# Reading the interface of a minibinder for octanoyltransferase

Target, octanoyltransferase: MPHLIRVDLGEVDYDTAVREMAGWADERRAGVAPDRLFLLSHPPVITYGRRTPPGDLPADLSAIPAVMVDRGGNATYHGPGQLVGYLVMDLRRWGPVDVVRWLELGLIDALESLGFAAHRRDTPPGSPSLVGVWTPGDRKVASIGMRIRGGVTTHGFALNISTDLAVFERFVACSLDDVAMTSLHELAAEQGVRPPSDAEVRDAVATGLSAALVAG

Starting binder, 66 residues: MYFKTYDAMFAYVLEELEKFLEENPDATADEVEDFLEEQGKQTGGEGAIEAAFDPFMRKYEEWKNR

A model of the two together, with the target as the first chain:
Amino acid sequence: MPHLIRVDLGEVDYDTAVREMAGWADERRAGVAPDRLFLLSHPPVITYGRRTPPGDLPADLSAIPAVMVDRGGNATYHGPGQLVGYLVMDLRRWGPVDVVRWLELGLIDALESLGFAAHRRDTPPGSPSLVGVWTPGDRKVASIGMRIRGGVTTHGFALNISTDLAVFERFVACSLDDVAMTSLHELAAEQGVRPPSDAEVRDAVATGLSAALVAG
Amino acid sequence: MYFKTYDAMFAYVLEELEKFLEENPDATADEVEDFLEEQGKQTGGEGAIEAAFDPFMRKYEEWKNR
Repeated sequence: MPHLIRVDLGEVDYDTAVREMAGWADERRAGVAPDRLFLLSHPPVITYGRRTPPGDLPADLSAIPAVMVDRGGNATYHGPGQLVGYLVMDLRRWGPVDVVRWLELGLIDALESLGFAAHRRDTPPGSPSLVGVWTPGDRKVASIGMRIRGGVTTHGFALNISTDLAVFERFVACSLDDVAMTSLHELAAEQGVRPPSDAEVRDAVATGLSAALVAG
Repeated sequence: MYFKTYDAMFAYVLEELEKFLEENPDATADEVEDFLEEQGKQTGGEGAIEAAFDPFMRKYEEWKNR
């Protein structure tokens, strides 16, 4: 039976996490470690691919480091107040057929358990990807980007809890220059409720993903 | 079409890509990407196929250069 082990980390430098993640994937591929969900945060960083249009990046990068990564051409932001989840899972024998859809649905369940309505959006043909977790008014609260190599996943999601949303106005995130970003703190304020703590969100995410894995 | 695992779906799509390339000797990278997106829709694995594009595109490049 698939079983997802939760690993709680603190704030981890982005380049360090990427190097560690390669090793975690190798361990899983060799069968010496289980499927794992790593929960962490990053210091401020913008990540981009080799094919990211120059216009998607901010004109002045001195305030927030920008790191080129060997993944699709989407630029995104990580920083304090954002929960990052990296999934290292072996899909060769067991696991969801569509691991990205599984992640969307599990995060939606987590947010709903915290009292926040959430949904996914279908990507129209020929359009930039709408994969992620959305809230009423089509505001994006979580970004998803995964890789699968040799049947093992890496990367995962970034969920805005108390993220500084103004940063997303400085560049074109996920190739979606007309998308509004939101956070659980913003949503909580709109609903007149207390925002969830980092620990409460981590617990909800771990539970939601485990339940979505069993459901199929 | 329904699969129980990612690995089974991946193997199916890889086989279908090989057939497509044989039937379309002048296929462009864009046409292969469109084919893979359609396979993702038909198999119910859209996100997973997208996350695994590199292995499929490497297969196309190897085929194109033989």

The site on the target combines a strand, M146 to R149, with the loop residues G150 and G151 that follow it. Nearby lie the loop residues D70, L91, R92, V97 and D98, and a helix carrying V99 and V100.

In helix 1 of the starting binder, Y6 rests against target L91 and I148, D7 against target R92, and M9 against target V97. In helix 3, the backbone of E46, G47 and A48 hydrogen-bonds to target D98, while A51 lies along the target strand and makes a backbone-to-backbone hydrogen bond with its I148. Binder E46 and D54 form salt bridges with target R101 and R149, respectively.

All structures and outcomes here are predicted by a model, not measured, and real binding may differ. Each mutant is made from the best design so far, called the incumbent, and is compared with it.

## 1. D7Y

Q: What happens when D7Y puts an aromatic ring in place of a small acid on helix 1?

A: Computed binding goes down sharply. Binder D7 sits against target R92, and with tyrosine there the model cannot place the binder reliably. The ring may be too large for this spot. The starting design remains the incumbent.

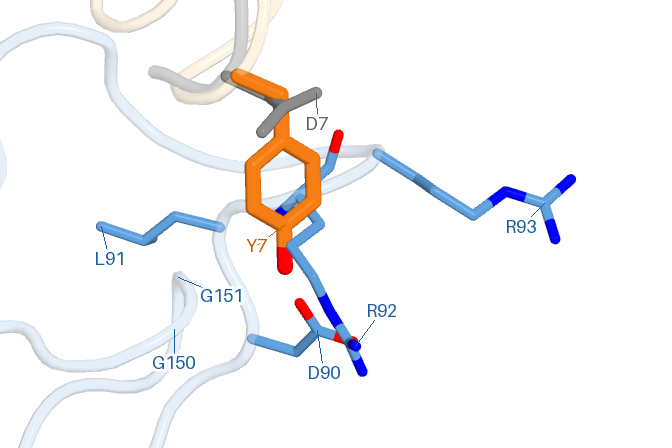
D7Y laid onto the earlier design's pose near target L91, R92 and R93, with the old side chain gray, the new one orange and target residues blue. Each close-up shows one of several predicted models, with close polar atoms joined by dashes; the discussion ignores those that don't recur across predictions.

## 2. D7E

Q: And D7E, which keeps the charge and adds one methylene group?

A: This swap is also predicted to be very harmful, and it is dropped. No dependable pose shows whether glutamate still meets target R92. Taken with D7Y, the result suggests that aspartate's short reach matters and that charge alone is not enough.

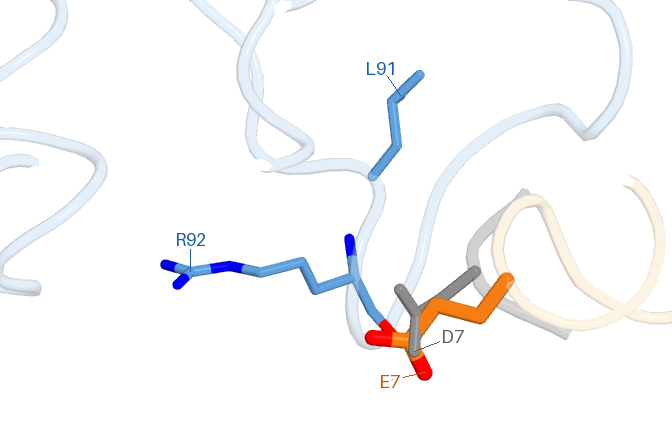
D7E beside target L91 and R92.

## 3. A48V+E50Q

Q: On helix 3, A48V+E50Q adds a branched side chain and neutralizes an acid. How does the pair fare?

A: Computed binding falls far below the incumbent's. Binder A48 nestles against target D98 and bonds to it through the backbone, whereas E50 only grazes target S129. The mutant's placement is uncertain. Valine might crowd D98, but the blame cannot be assigned to either swap alone.

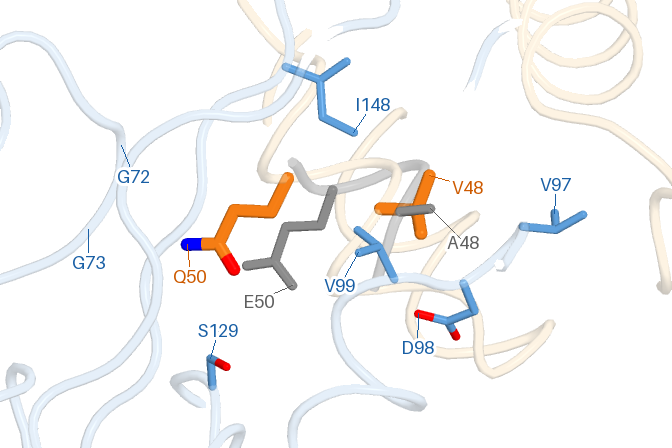
A48V+E50Q with target V97, D98, V99 and S129.

## 4. E46F

Q: What does E46F do, placing a hydrophobic ring near the start of helix 3?

A: It is predicted to be harmful, so the incumbent stays. Binder E46 offers its backbone to target D98 and its carboxylate to target R101. Phenylalanine may be a poor match for these charged neighbours, though the model settles on no arrangement that would show this.

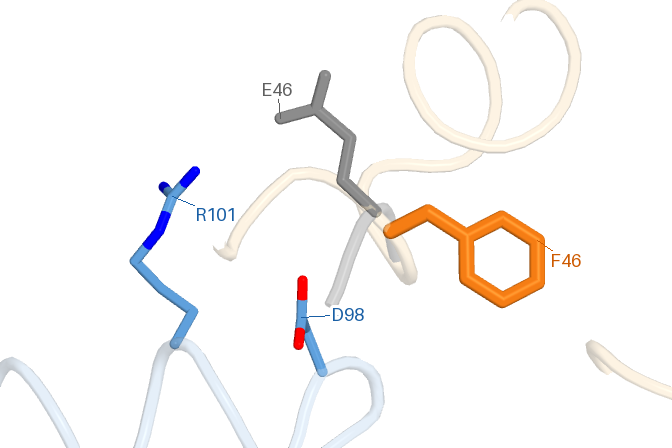
E46F laid onto the earlier design's pose, with target D98 and R101.

## 5. Y6R+E46S

Q: Suppose helices 1 and 3 change together, as Y6R+E46S. Which way does the prediction go?

A: Computed binding goes a long way down, and neither swap is kept. Arginine brings a charge to where binder Y6 meets the hydrophobic L91 and I148 of the target. Serine removes the acid that pairs with target R101. Either could contribute, and the new contacts are too uncertain to read.

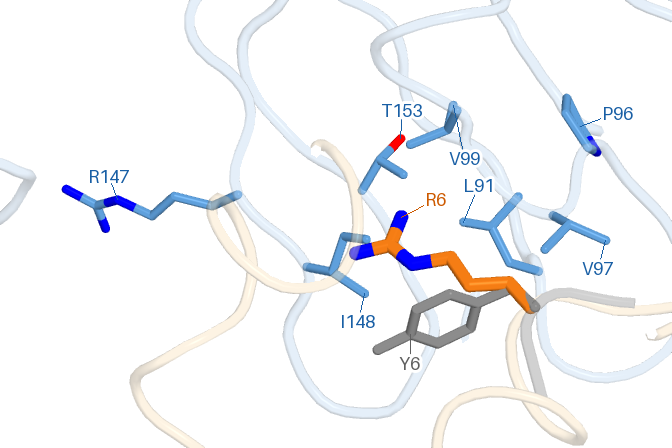
Y6R laid onto the earlier design's pose among target L91, V97 and I148.

## 6. Y6L+M9L

Q: Y6L+M9L puts leucine at two positions on helix 1. What follows?

A: The pair is predicted to be strongly harmful, leaving the incumbent in place. Binder Y6 and M9 cover target L91, I148 and V97, but the leucine version has no well-defined fit. Hydrophobicity alone seems insufficient: the flat ring, the flexible methionine or both may be needed to match this surface.

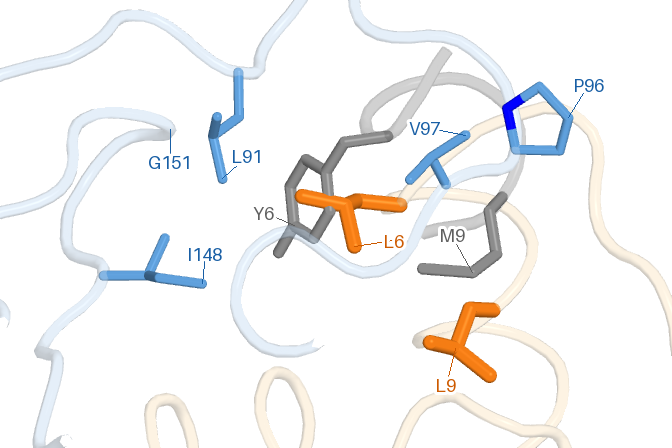
Y6L+M9L with target L91, V97 and I148.

## 7. E46Y

Q: How about E46Y, whose ring carries a polar hydroxyl?

A: Computed binding drops steeply, and the swap is set aside. The links from binder E46 to target D98 and R101 give way to an unresolved pose. Both aromatic swaps do poorly here, which hints that a bulky ring is unwelcome with or without a hydroxyl.

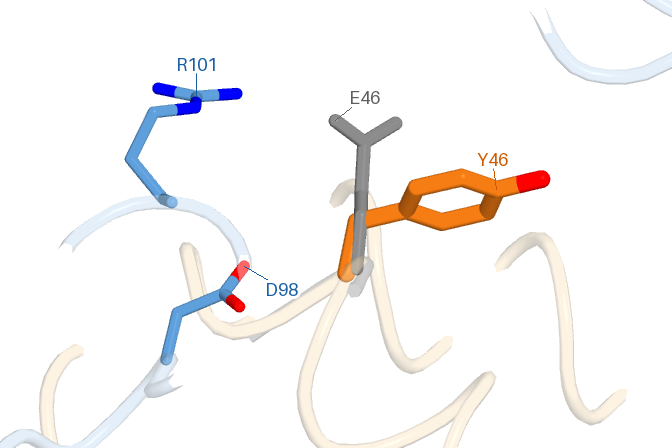
E46Y laid onto the earlier design's pose, with target D98 and R101.

## 8. P55Q

Q: Farther along helix 3, what comes of P55Q?

A: Computed binding goes up, and this mutant becomes the incumbent. Binder P55 only brushes target I148, while Q55 lies against target R149 and hydrogen-bonds to the backbone of G150. An amide can donate a hydrogen bond, which proline cannot, and that plausibly helps. Removing a proline may also steady the helix.

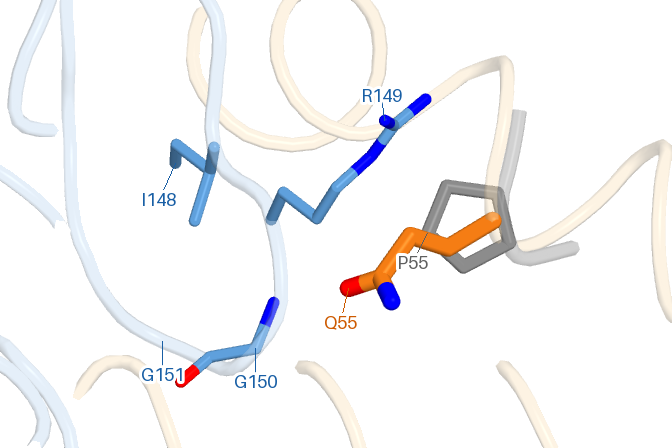
P55Q beside target I148, R149 and G150.

## 9. G47H

Q: With Q55 in place, G47H gives a helix 3 glycine a side chain. What is the effect?

A: The swap is predicted to be very harmful and is not kept. Like glycine, binder H47 bonds to target D98 through its backbone. It also presses on target D98, V100 and V131 and hydrogen-bonds to R101, while binder E46 loses its salt bridge to that arginine. The added contacts do not explain the decline; perhaps the ring strains a close approach that glycine allows.

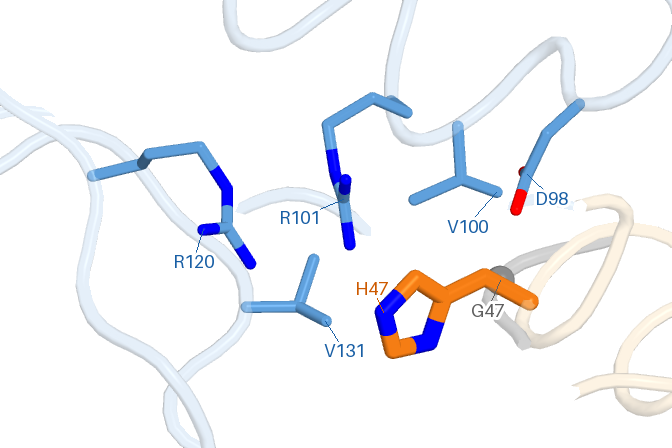
G47H among target D98, V100, R101 and V131.

## 10. Y6N

Q: Back on helix 1, what if Y6N trades the ring for a small amide?

A: Computed binding goes down heavily, so the incumbent holds. Binder Y6 covers target L91 and I148, and with asparagine the model finds no convincing way to seat the binder. This single swap agrees with the Y6R and Y6L pairs: the patch appears to favor a large aromatic side chain.

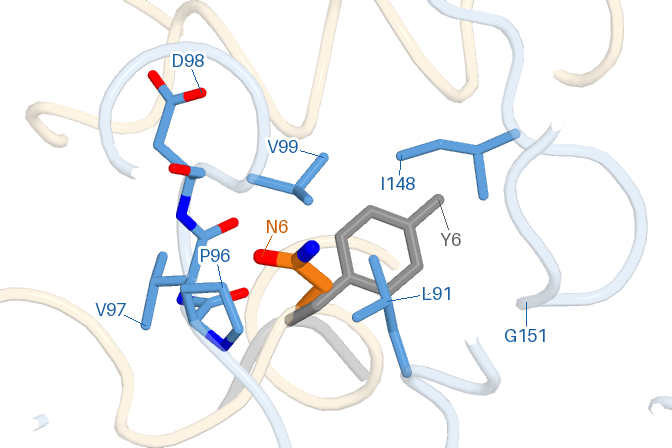
Y6N laid onto the earlier design's pose near target L91, V97 and I148.

## 11. G44N+D54E

Q: G44N+D54E alters a loop and lengthens an acid on helix 3. How does it compare?

A: The pair is predicted to be helpful, and both swaps join P55Q in the incumbent. Binder G44 skims target D98, and N44 skims both V97 and D98. Binder E54 does what D54 does in the P55Q design, pairing with target R147 while sitting near the like-charged D70.

Elsewhere, binder Y6 gains contact with target G151, but the E46 salt bridge to target R101 is lost, as is the packing of A48 against target D98 and of Q55 against target R149. These shifts give no clear reason for the gain, and neither swap can take sole credit.

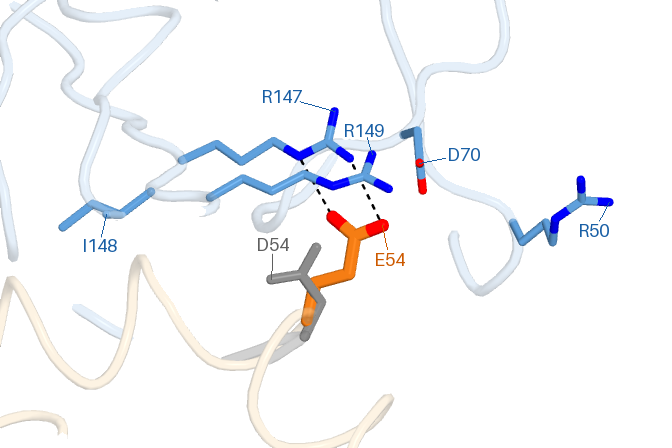
D54E with target D70, R147 and R149.

## 12. Q55N

Q: What happens when Q55N shortens the amide on helix 3?

A: Computed binding is about level, and the incumbent keeps Q55. Binder N55 retains the hydrogen bond to the target backbone at G150 and adds one at I148. Binder E54 settles against target R149 and away from D70, while Y6 loses touch with target G151. Either amide seems able to serve this stretch of backbone.

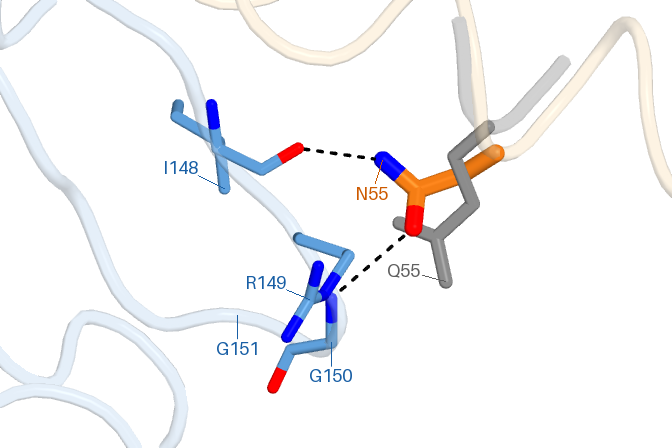
Q55N beside target I148, R149 and G150.

## 13. R58E

Q: R58E reverses a charge late in helix 3. What does the model make of it?

A: Computed binding goes up, and the swap enters the incumbent. Binder R58 holds a positive charge close to target R149, whereas E58 forms a salt bridge with it. Binder E54 now pairs with R149 too. Turning repulsion into attraction is the likely reason for the gain.

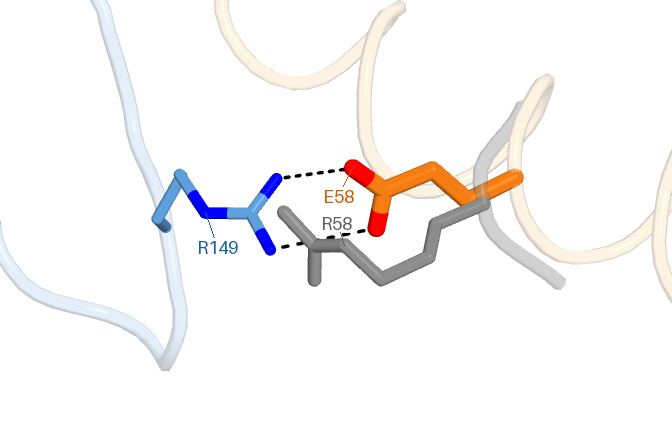
R58E with target R149.

## 14. E54Q

Q: One turn earlier, E54Q removes a charge while keeping a similar shape. What results?

A: The swap is predicted to be harmless but no better, so E54 stays. Binder E54 forms salt bridges with target R147 and R149 and lies near D70, while Q54 makes only glancing contact with D70. Lost attraction and relieved repulsion may roughly cancel.

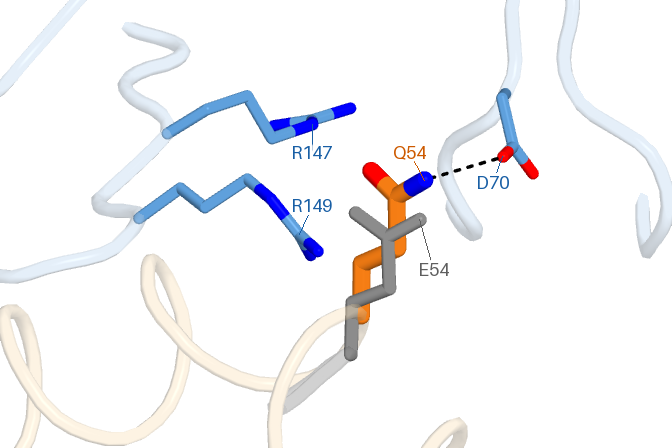
E54Q with target D70, R147 and R149.

## 15. E50L

Q: What does E50L do, exchanging an acid on helix 3 for a hydrophobic side chain?

A: Computed binding hardly moves, and the incumbent is unchanged. Neither E50 nor L50 makes lasting contact with the target, which probably explains the tolerance. Binder A51 stops resting against target R147, at no evident cost.

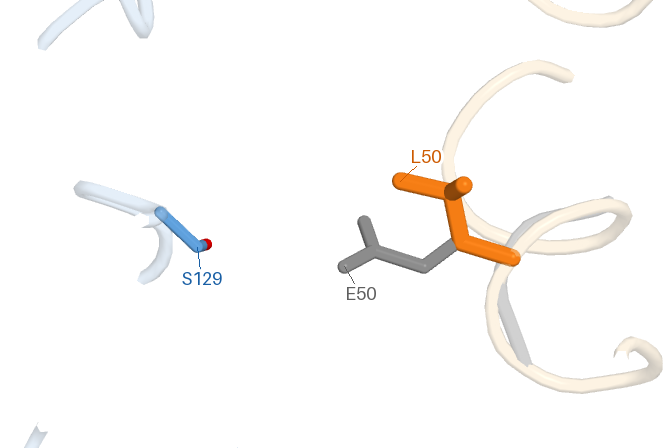
E50L with target S129.

## The resulting design and what the target wants

The best design is G44N+D54E+P55Q+R58E. Its computed binding is far above that of the start, and its interface is predicted with confidence.

Final binder: MYFKTYDAMFAYVLEELEKFLEENPDATADEVEDFLEEQGKQTNGEGAIEAAFEQFMEKYEEWKNR

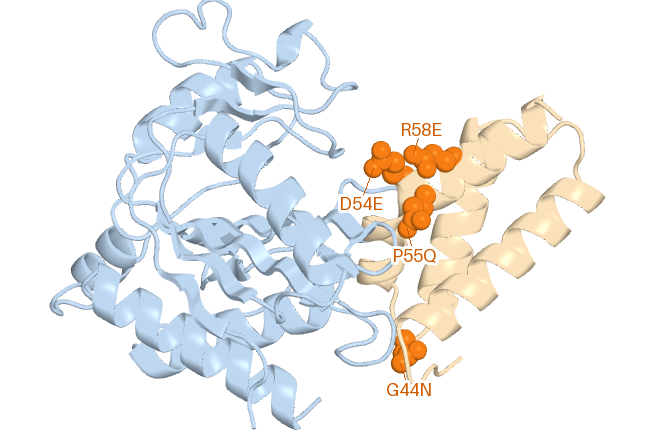
The whole final complex, with the target pale blue, the binder pale orange and the side chains that differ from the start as orange spheres.

On helix 1, the predictions favor an aromatic Y6 against target L91, I148 and G151, and a short D7 against target R92. Binder M9 covers target V97, as does the loop residue N44 in the final design, although neither position is tested alone.

At the start of helix 3, the backbone of E46, G47 and A48 holds target D98, and the small A51, which is never varied, lies against the target strand. The predictions favor glycine at 47 and glutamate over a ring at 46, even though the final design lacks the salt bridge to target R101. Alanine is the cautious choice at 48, while position 50 tolerates leucine.

Later in helix 3, they favor an amide at 55 for the backbone of target G150 and an acid at 58 for target R149. Position 54 accepts glutamate or glutamine. For predicted binding, the things to avoid are loss of the ring at 6, a larger side chain at 7, rings at 46 or 47, proline at 55 and a positive charge facing target R149.